Side-chain swaps in a minibinder against AF_1265

The target is AF_1265, a UPF0173 metal-dependent hydrolase from Archaeoglobus fulgidus. Its binding site consists mostly of loops, where glycines, prolines and aromatic side chains lie among acidic residues, with helices along one side.

Target sequence: MKITWLGHAAFLLEGSMKVLIDPFLTGNPNAPVKPEEVKADYILVTHGHGDHLGDAVEIAKRNNAPIICIHELSRILSRYDVETMGMNMGGTARTGSIAVTMVPAWHSADLEDEQGNIISAGLPAGFIVSMDGVRVYHTGDTDVFLDMQLIGELHRPDVMLLPIGDYYTMGIAGAVKALELVKPKVAIPMHYNTFPLVEKDPEDFRKAVKAKGLDVEVVILKPGESYEFNK

The binder has 65 residues and meets the site with two helices.

Starting binder sequence: GDKEYVERMVKAYRVLAEKFEKLTSDLDKLDPDELSLLLSKMRFFMKMARLSFVKDARKKRRRRQ

Predicted starting complex, target first:
């Protein structure tokens, strides 16, 4: 499976299908590509915040790709003439050659419209994408929480994509604890250095993981870089 | 540094401006839902840009004191 970081929380997973997650590209200072340059079979949105929902509607229309998200957000997005697959916590959508499981995240999720109104958009979520025998856990935005241990035990993710940026999410200490609970083979830090409030040196994350003696490989990508995971 | 971030923010703004010009180039074909989505993205961008510039201006002010 090829895993490409598109900056912030945006990822493209490539195998038998192309799975795009949290496609914040337009207005993202770290975006390596424009939305029209991205091909996707499925688009996953972890929550309704503008730095995650991003260009999902535009890319969905261009690619005829369904948007997979929490039920309430799916109802909001259906007005834009796109296909949606509304899910909720603990459920698995089996579609094409992939399985997508929705899991909890410890965050907020409401949408803000063009007038600045806050619109209820369900709960924040993470996703586990199973494709070609590889399981990728994208946490969405979250703090660490004890039930991450259940996620690790039940779903056994190979790769975990998790925030380290602090302020809006867990920082490095919380992320190290999340790895202790989930026990993936590989961790890829995200949601840092996009904005001044989330400035982090990702090498400090790698050092903290090593200092804890965790059997987890930390892979630090630049926006636009790819990592190939082989089982 | 701060200069590199501002340069990246300026590039991101130019992408938004190009999308706005393209979307509004033919008012007879303008889709209100597409306009609403683009305006929502522009609002989010302006919020993040404002936070960045205000923080930088405060940082420079402290260094002069």
């Amino acid at each position: 499976m090829k895993i490409t970081w598109l900056g912030h929380a945006a990822f493209l997973l490539e195998g038998s299908m192309k799975v795009l997650i949290d496609p914040f590209l337009t207005g993202n200072p770290n975006a390596p590509v424009k939305p029209e340059e991205v091909k996707a079979d499925y688009i996953l949105v972890t929550h309704g915040h503008g730095d995650h929902l991003g260009d999902a509607v535009e890319i969905a229309k261009r690619n005829n790709a369904p948007i997979i998200c929490i039920h309430e957000l799916s109802r909001i997005l259906s007005r834009y003439d796109v296909e949606t697959m509304g899910m909720n916590m603990g459920g698995t959508a089996r579609t094409g050659s992939i399985a997508v499981t929705m899991v909890p995240a410890w965050h907020s999720a409401d949408l803000e419209d063009e007038q600045g109104n806050i619109i209820s958009a369900g709960l924040p979520a993470g996703f586990i994408v199973s494709m070609d025998g590889v399981r990728v856990y994208h946490t969405g935005d979250t703090d660490v929480f004890l039930d991450m241990q259940l996620i690790g035990e039940l779903h056994r993710p190979d790769v975990m994509l998790l925030p380290i940026g602090d302020y809006y999410t867990m920082g490095i200490a919380g992320a190290v604890k999340a790895l202790e609970l989930v026990k993936p083979k590989v961790a890829i830090p995200m949601h840092y250095n996009t904005f001044p409030l989330v400035e982090k040196d990702p090498e400090d994350f790698r050092k903290a993981v090593k200092a804890k003696g965790l059997d987890v490989e930390v892979v630090i990508l630049k926006p636009g870089e790819s990592y190939e995971f082989n089982k | 540094g701060d200069k590199e971030y501002v340069e990246r923010m300026v590039k991101a703004y130019r992408v938004l401006a190009e999308k706005f010009e393209k979307l509004t180039s033919d008012l007879d074909k303008l889709d209100p839902d597409e306009l609403s989505l683009l305006l929502s993205k522009m609002r989010f961008f302006m919020k993040m840009a404002r936070l960045s510039f205000v923080k930088d201006a405060r940082k420079k002010r402290r260094r002069r004191q």

All structures here are computed rather than measured, as is every verdict on whether a swap strengthens, weakens or maintains binding. Each variant is built on the best design so far, called the current lead, and compared with it.

1. Q: S40, in the binder's second helix, hydrogen-bonds to the backbone of target E114. What does S40L do? A: It is expected to reduce affinity, so the starting design remains the current lead. Leucine only grazes the target stretch from L111 to E114. It probably gives up the hydroxyl's hydrogen bond without gaining enough nonpolar contact in return.

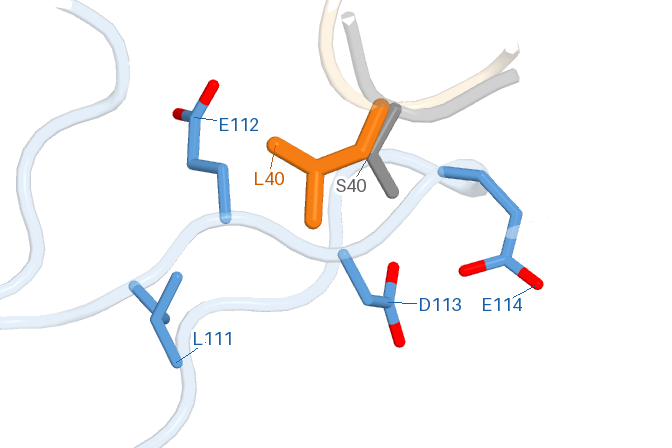
S40L near target L111 to E114, with the old side chain gray, the new one orange and target residues blue. In every panel, a dashed line is a polar contact in that particular model; some don't hold up in repeat predictions, and the text doesn't count them.

2. Q: Y5, in the binder's first helix, rests against target F195 and P196. How does Y5R fare? A: Predicted affinity is about the same, and the swap is not kept. Arginine still touches P196 and forms a salt bridge with target E199, but leaves F195. The new charge pair may simply offset contacts lost here and at binder R8 and R43.

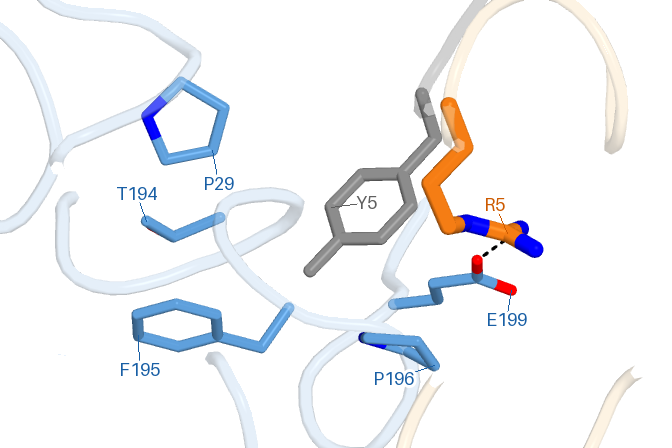
Y5R beside target F195, P196 and E199.

3. Q: Binder Y5 touches target F195 and P196, binder L16 meets target T26 and G27, and binder F45 also lies on G27. What comes of Y5M+L16Y+F45Q? A: A predicted loss, leaving the current lead unchanged. Methionine touches target P29 and P196, tyrosine keeps only T26, and glutamine hydrogen-bonds to the G27 backbone. Poorer nonpolar cover over that glycine could be responsible, though this variant alone cannot separate the swaps.

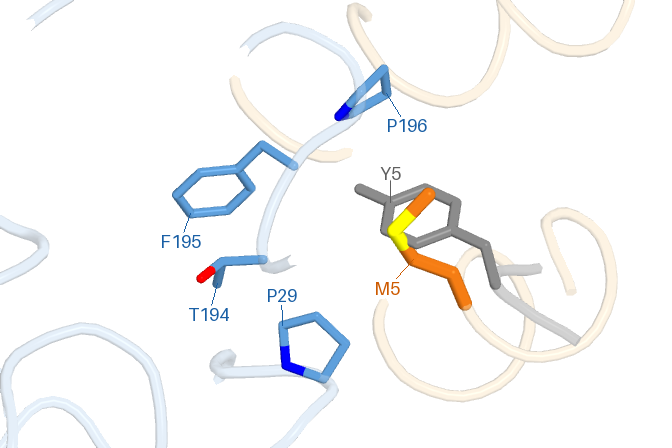
Y5M with target P29, T194, F195 and P196.

4. Q: Suppose binder S40, with its hydrogen bond to the target E114 backbone, becomes aromatic. What follows from S40Y? A: The variant is predicted to bind more weakly and is set aside. It cannot be placed reliably on the target, so its contacts are unknown. A rigid ring may be hard to accommodate where serine fits.

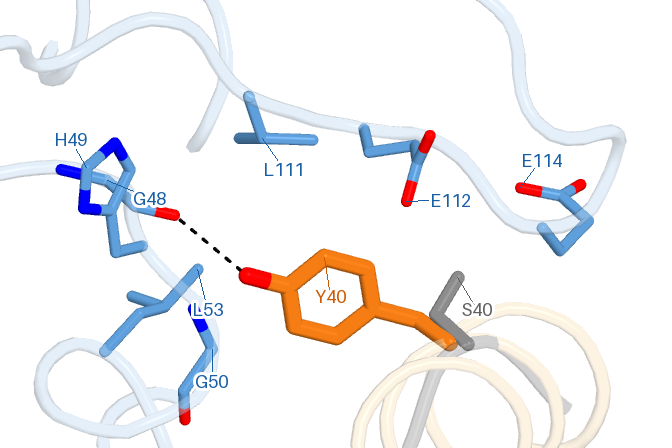
S40Y with target H49, G50, L111 and E114.

5. Q: What happens with Y5M alone, replacing the binder ring that lies against target F195 and P196? A: This swap is expected to enhance affinity and enters the current lead. Methionine runs along target N193, T194, F195 and P196, suggesting that a flexible nonpolar chain follows this loop better than tyrosine or arginine does. The loss in variant 3 therefore probably involves L16Y, F45Q or both.

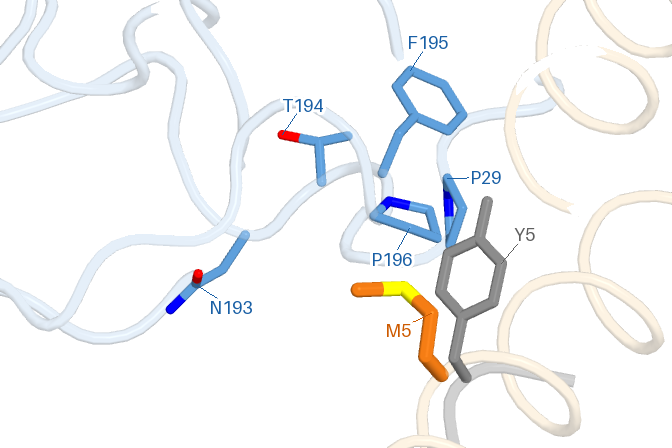
Y5M alongside target P29 and N193 to P196.

6. Q: L51, in the binder's second helix, contacts target L197. Does changing to its isomer with L51I matter? A: There is a slight predicted gain, and the swap is carried forward. Isoleucine touches the same target leucine, so the contacts do not explain the difference. Branching closer to the backbone might fit a little more snugly.

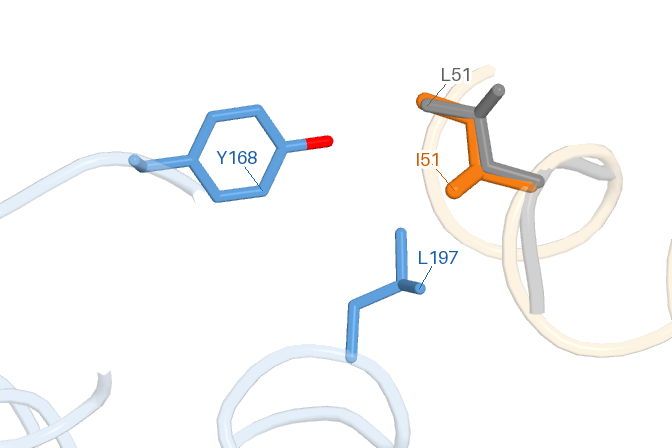
L51I near target Y168 and L197.

7. Q: Binder M9 touches target P29 and F195, binder S40 hydrogen-bonds to target E114, and binder K55 has no consistent partner. What is the effect of M9F+S40M+K55Y? A: The variant is predicted to bind more tightly and becomes the current lead. Phenylalanine keeps P29 and F195, methionine lies against target L111, D113 and E114, and tyrosine reaches target P196 and L197. Broader packing is a plausible cause, but no single swap can be credited. Unbranched methionine may adapt to position 40 where leucine and tyrosine do not.

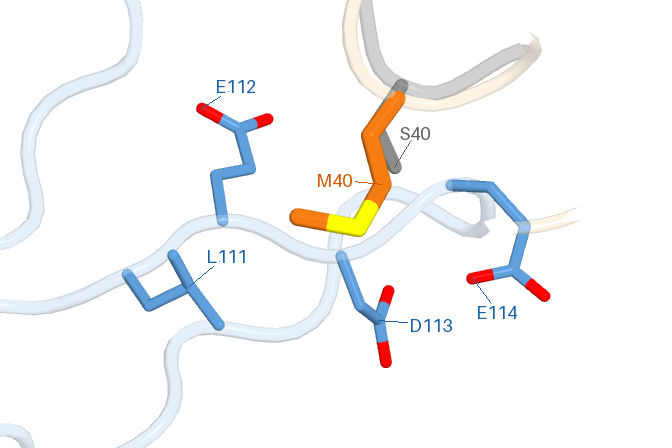
S40M beside target L111, E112, D113 and E114.

8. Q: K19, in the binder's first helix, leans on target T26 and forms salt bridges with target E36 and E58. How does K19R compare? A: It is expected to reduce affinity, so lysine stays. Arginine hydrogen-bonds to T26 and pairs with E58, but not E36. Although the charge is unchanged, lysine's compact tip may suit the space between these glutamates better.

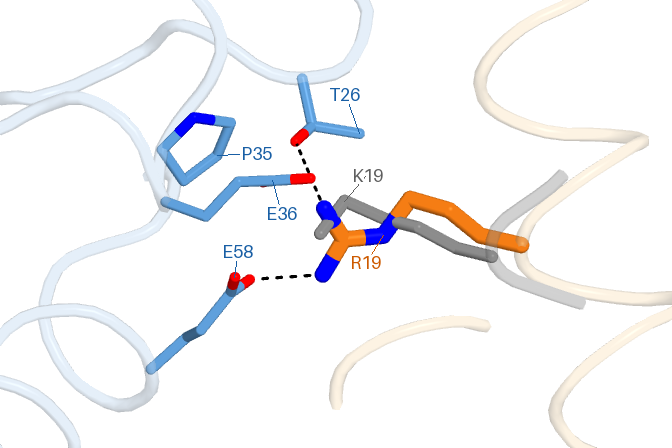
K19R with target T26, P35, E36 and E58.

9. Q: Binder S36 hydrogen-bonds to target E114, binder L39 touches that same glutamate, and binder K41 meets target T26 while pairing with target D55. Where does S36W+L39H+K41H land? A: It brings a large predicted loss and is dropped. No trustworthy bound arrangement emerges. Mostly neutral histidine is probably a poor partner for D55, and tryptophan may crowd E114, but the individual effects are unresolved.

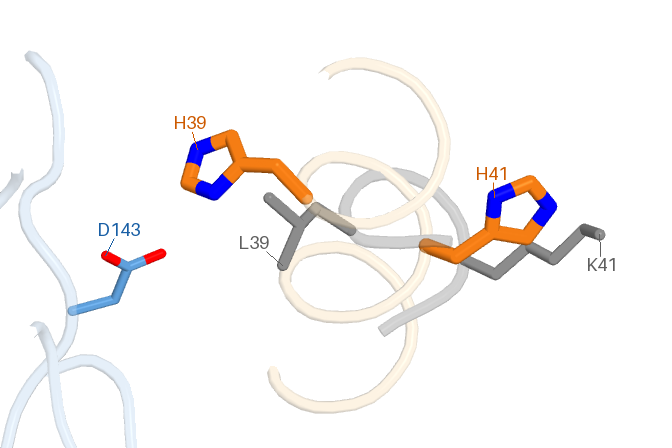
K41H and L39H with target D143, the old binder overlaid on the new pose.

10. Q: A12, in the binder's first helix, sits against target G27. What does A12Y bring? A: The variant is predicted to bind far more weakly, and alanine is retained. Tyrosine touches target T26, G27 and N28 and hydrogen-bonds to the N28 backbone. Meanwhile, binder F9 loses target F195 and binder L16 loses target T26. The ring may wedge the helix out of position, gaining local contacts at its neighbors' expense.

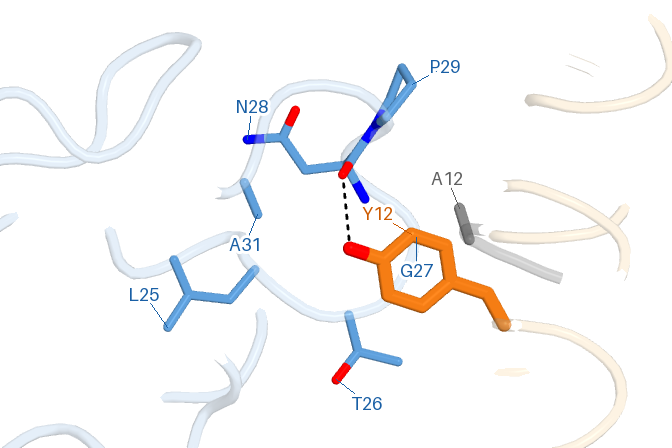
A12Y beside target T26, G27, N28 and P29.

11. Q: Binder L16 covers target T26 and G27, binder F44 nestles against target F24, G50 and D51, and binder I51 meets target L197. How does L16S+F44L+I51F perform? A: It is expected to reduce affinity sharply, and the current lead stands. The modelled complex is too uncertain to interpret. Shrinking the side chains at 16 and 44 could remove important packing, though the added bulk at 51 may also contribute.

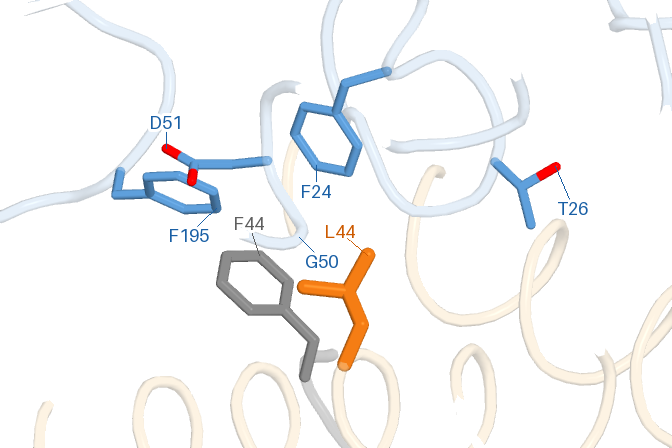
F44L with target F24, G50 and D51.

12. Q: Binder R8 touches target P29 and hydrogen-bonds to target N30, binder Y55 lies on target P196 and L197, and binder D56 just brushes P196. What results from R8W+Y55M+D56L? A: A large predicted loss, so the combination is discarded. Tryptophan contacts target P29 and F195 and hydrogen-bonds to the target T194 backbone, methionine keeps only L197, and leucine finds no lasting partner. Binder F9 loses both P29 and F195, which suggests that tryptophan displaces it, although that swap is not tested alone.

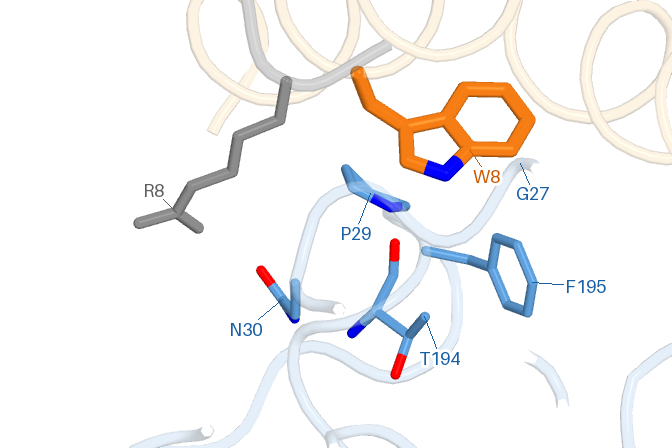
R8W among target P29, N30, T194 and F195.

13. Q: Binder K19 engages target T26, E36 and E58, binder L37 touches target V57 and Y80, and binder F44 meets target F24, G50 and D51. What about K19R+L37M+F44L? A: This variant is predicted to bind more weakly and is not adopted. Methionine and leucine keep their predecessors' partners, while arginine bridges both glutamates and touches target P35 instead of T26. The contacts explain little. K19R is unfavorable alone and may contribute, but losing E36 cannot be the reason here.

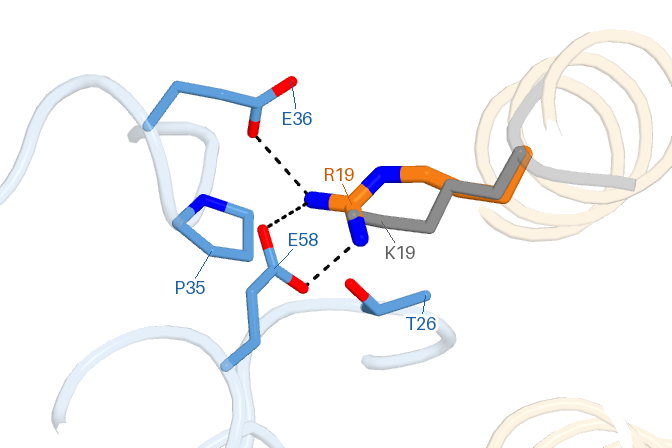
K19R near target T26, P35, E36 and E58.

14. Q: Binder D33 touches target Y80, binder M40 lies along target L111, D113 and E114, and binder F44 contacts target F24, G50 and D51. How does D33Y+M40Y+F44T turn out? A: It is expected to reduce affinity greatly, and none of it is kept. The binder's placement is unreliable, as it is with tyrosine at 40 in variant 4. Small, polar threonine may also leave much of phenylalanine's space empty.

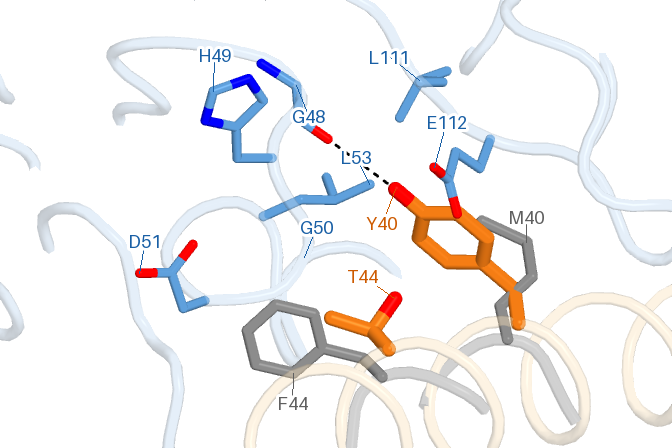
M40Y and F44T with target G50, D51, L111 and E112.

15. Q: Binder S36 hydrogen-bonds to target E114, binder F44 rests on target F24, G50 and D51, and binder F45 covers target G27. What does S36K+F44T+F45N do? A: The result is a large predicted loss, and the current lead is unchanged. No dependable binding geometry is found. Replacing adjacent rings with small polar groups probably strips the second helix of a central nonpolar patch, though S36K could share the blame.

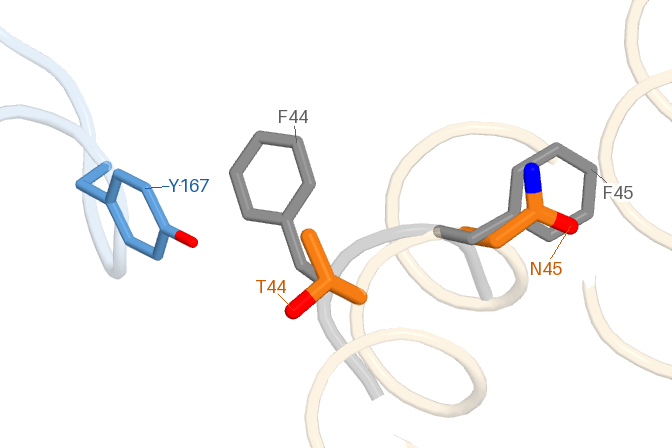
F44T and F45N with target Y167, the old binder overlaid on the new pose.

16. Q: D56, in the binder's second helix, makes only glancing contact with target P196. What happens with D56L alone? A: It is expected to enhance affinity and joins the current lead. Leucine settles against P196, binder M5 regains target T194 and F195, and binder K41 adds a salt bridge to target E58. A nonpolar side chain likely suits the proline ring better than a carboxylate. The loss in variant 12 thus seems to depend on the accompanying swaps.

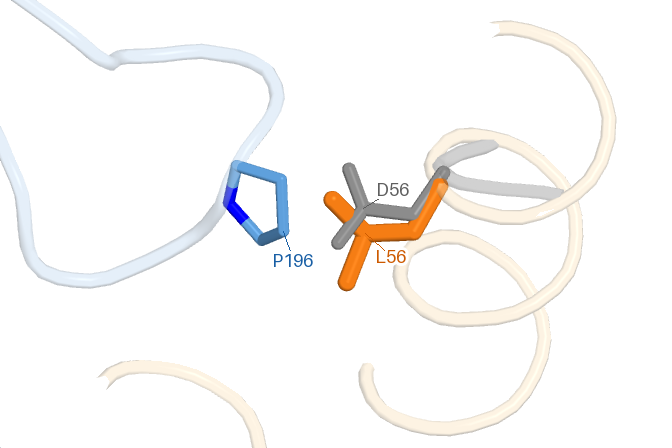
D56L beside target P196.

The best design overall is variant 16, which carries Y5M+M9F+S40M+L51I+K55Y+D56L and is predicted to bind far more tightly than the start.

Final binder sequence: GDKEMVERFVKAYRVLAEKFEKLTSDLDKLDPDELSLLLMKMRFFMKMARISFVYLARKKRRRRQ

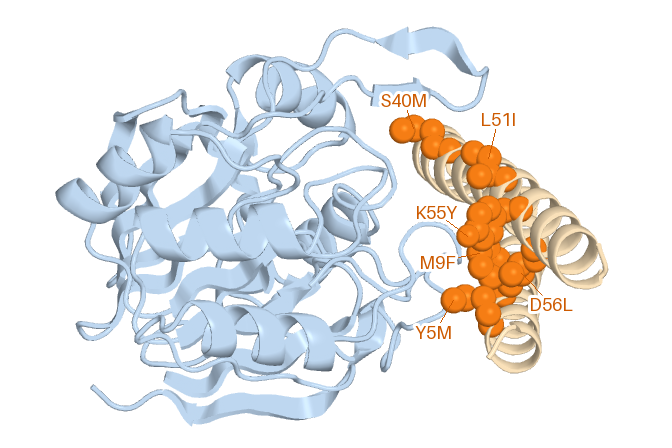
The final complex, with the target pale blue, the binder pale orange and side chains that differ from the start as orange spheres.

The predictions favor nonpolar cover over the target loop from T194 to L197. On the binder, single swaps support methionine at 5, leucine at 56 and, slightly, isoleucine at 51. Binder F9 and Y55 also meet this loop, but are supported only as a group with M40, which lies by target L111 to E114.

In the middle of the interface, the favored binder keeps a small A12 and nonpolar L16 and F45 over target G27, with F44 against target F24, G50 and D51. The evidence for 16, 44 and 45 comes only from combined swaps. Around them, binder K19, K41 and R43 pair with target carboxylates, while binder R8 and S36 supply hydrogen bonds.

The predictions argue against tyrosine at binder position 12, leucine or tyrosine at 40, arginine at 19, and combinations that shrink F44 or put tryptophan at 8. Added bulk appears most useful where it reaches nonpolar target surface while leaving the central contacts in place.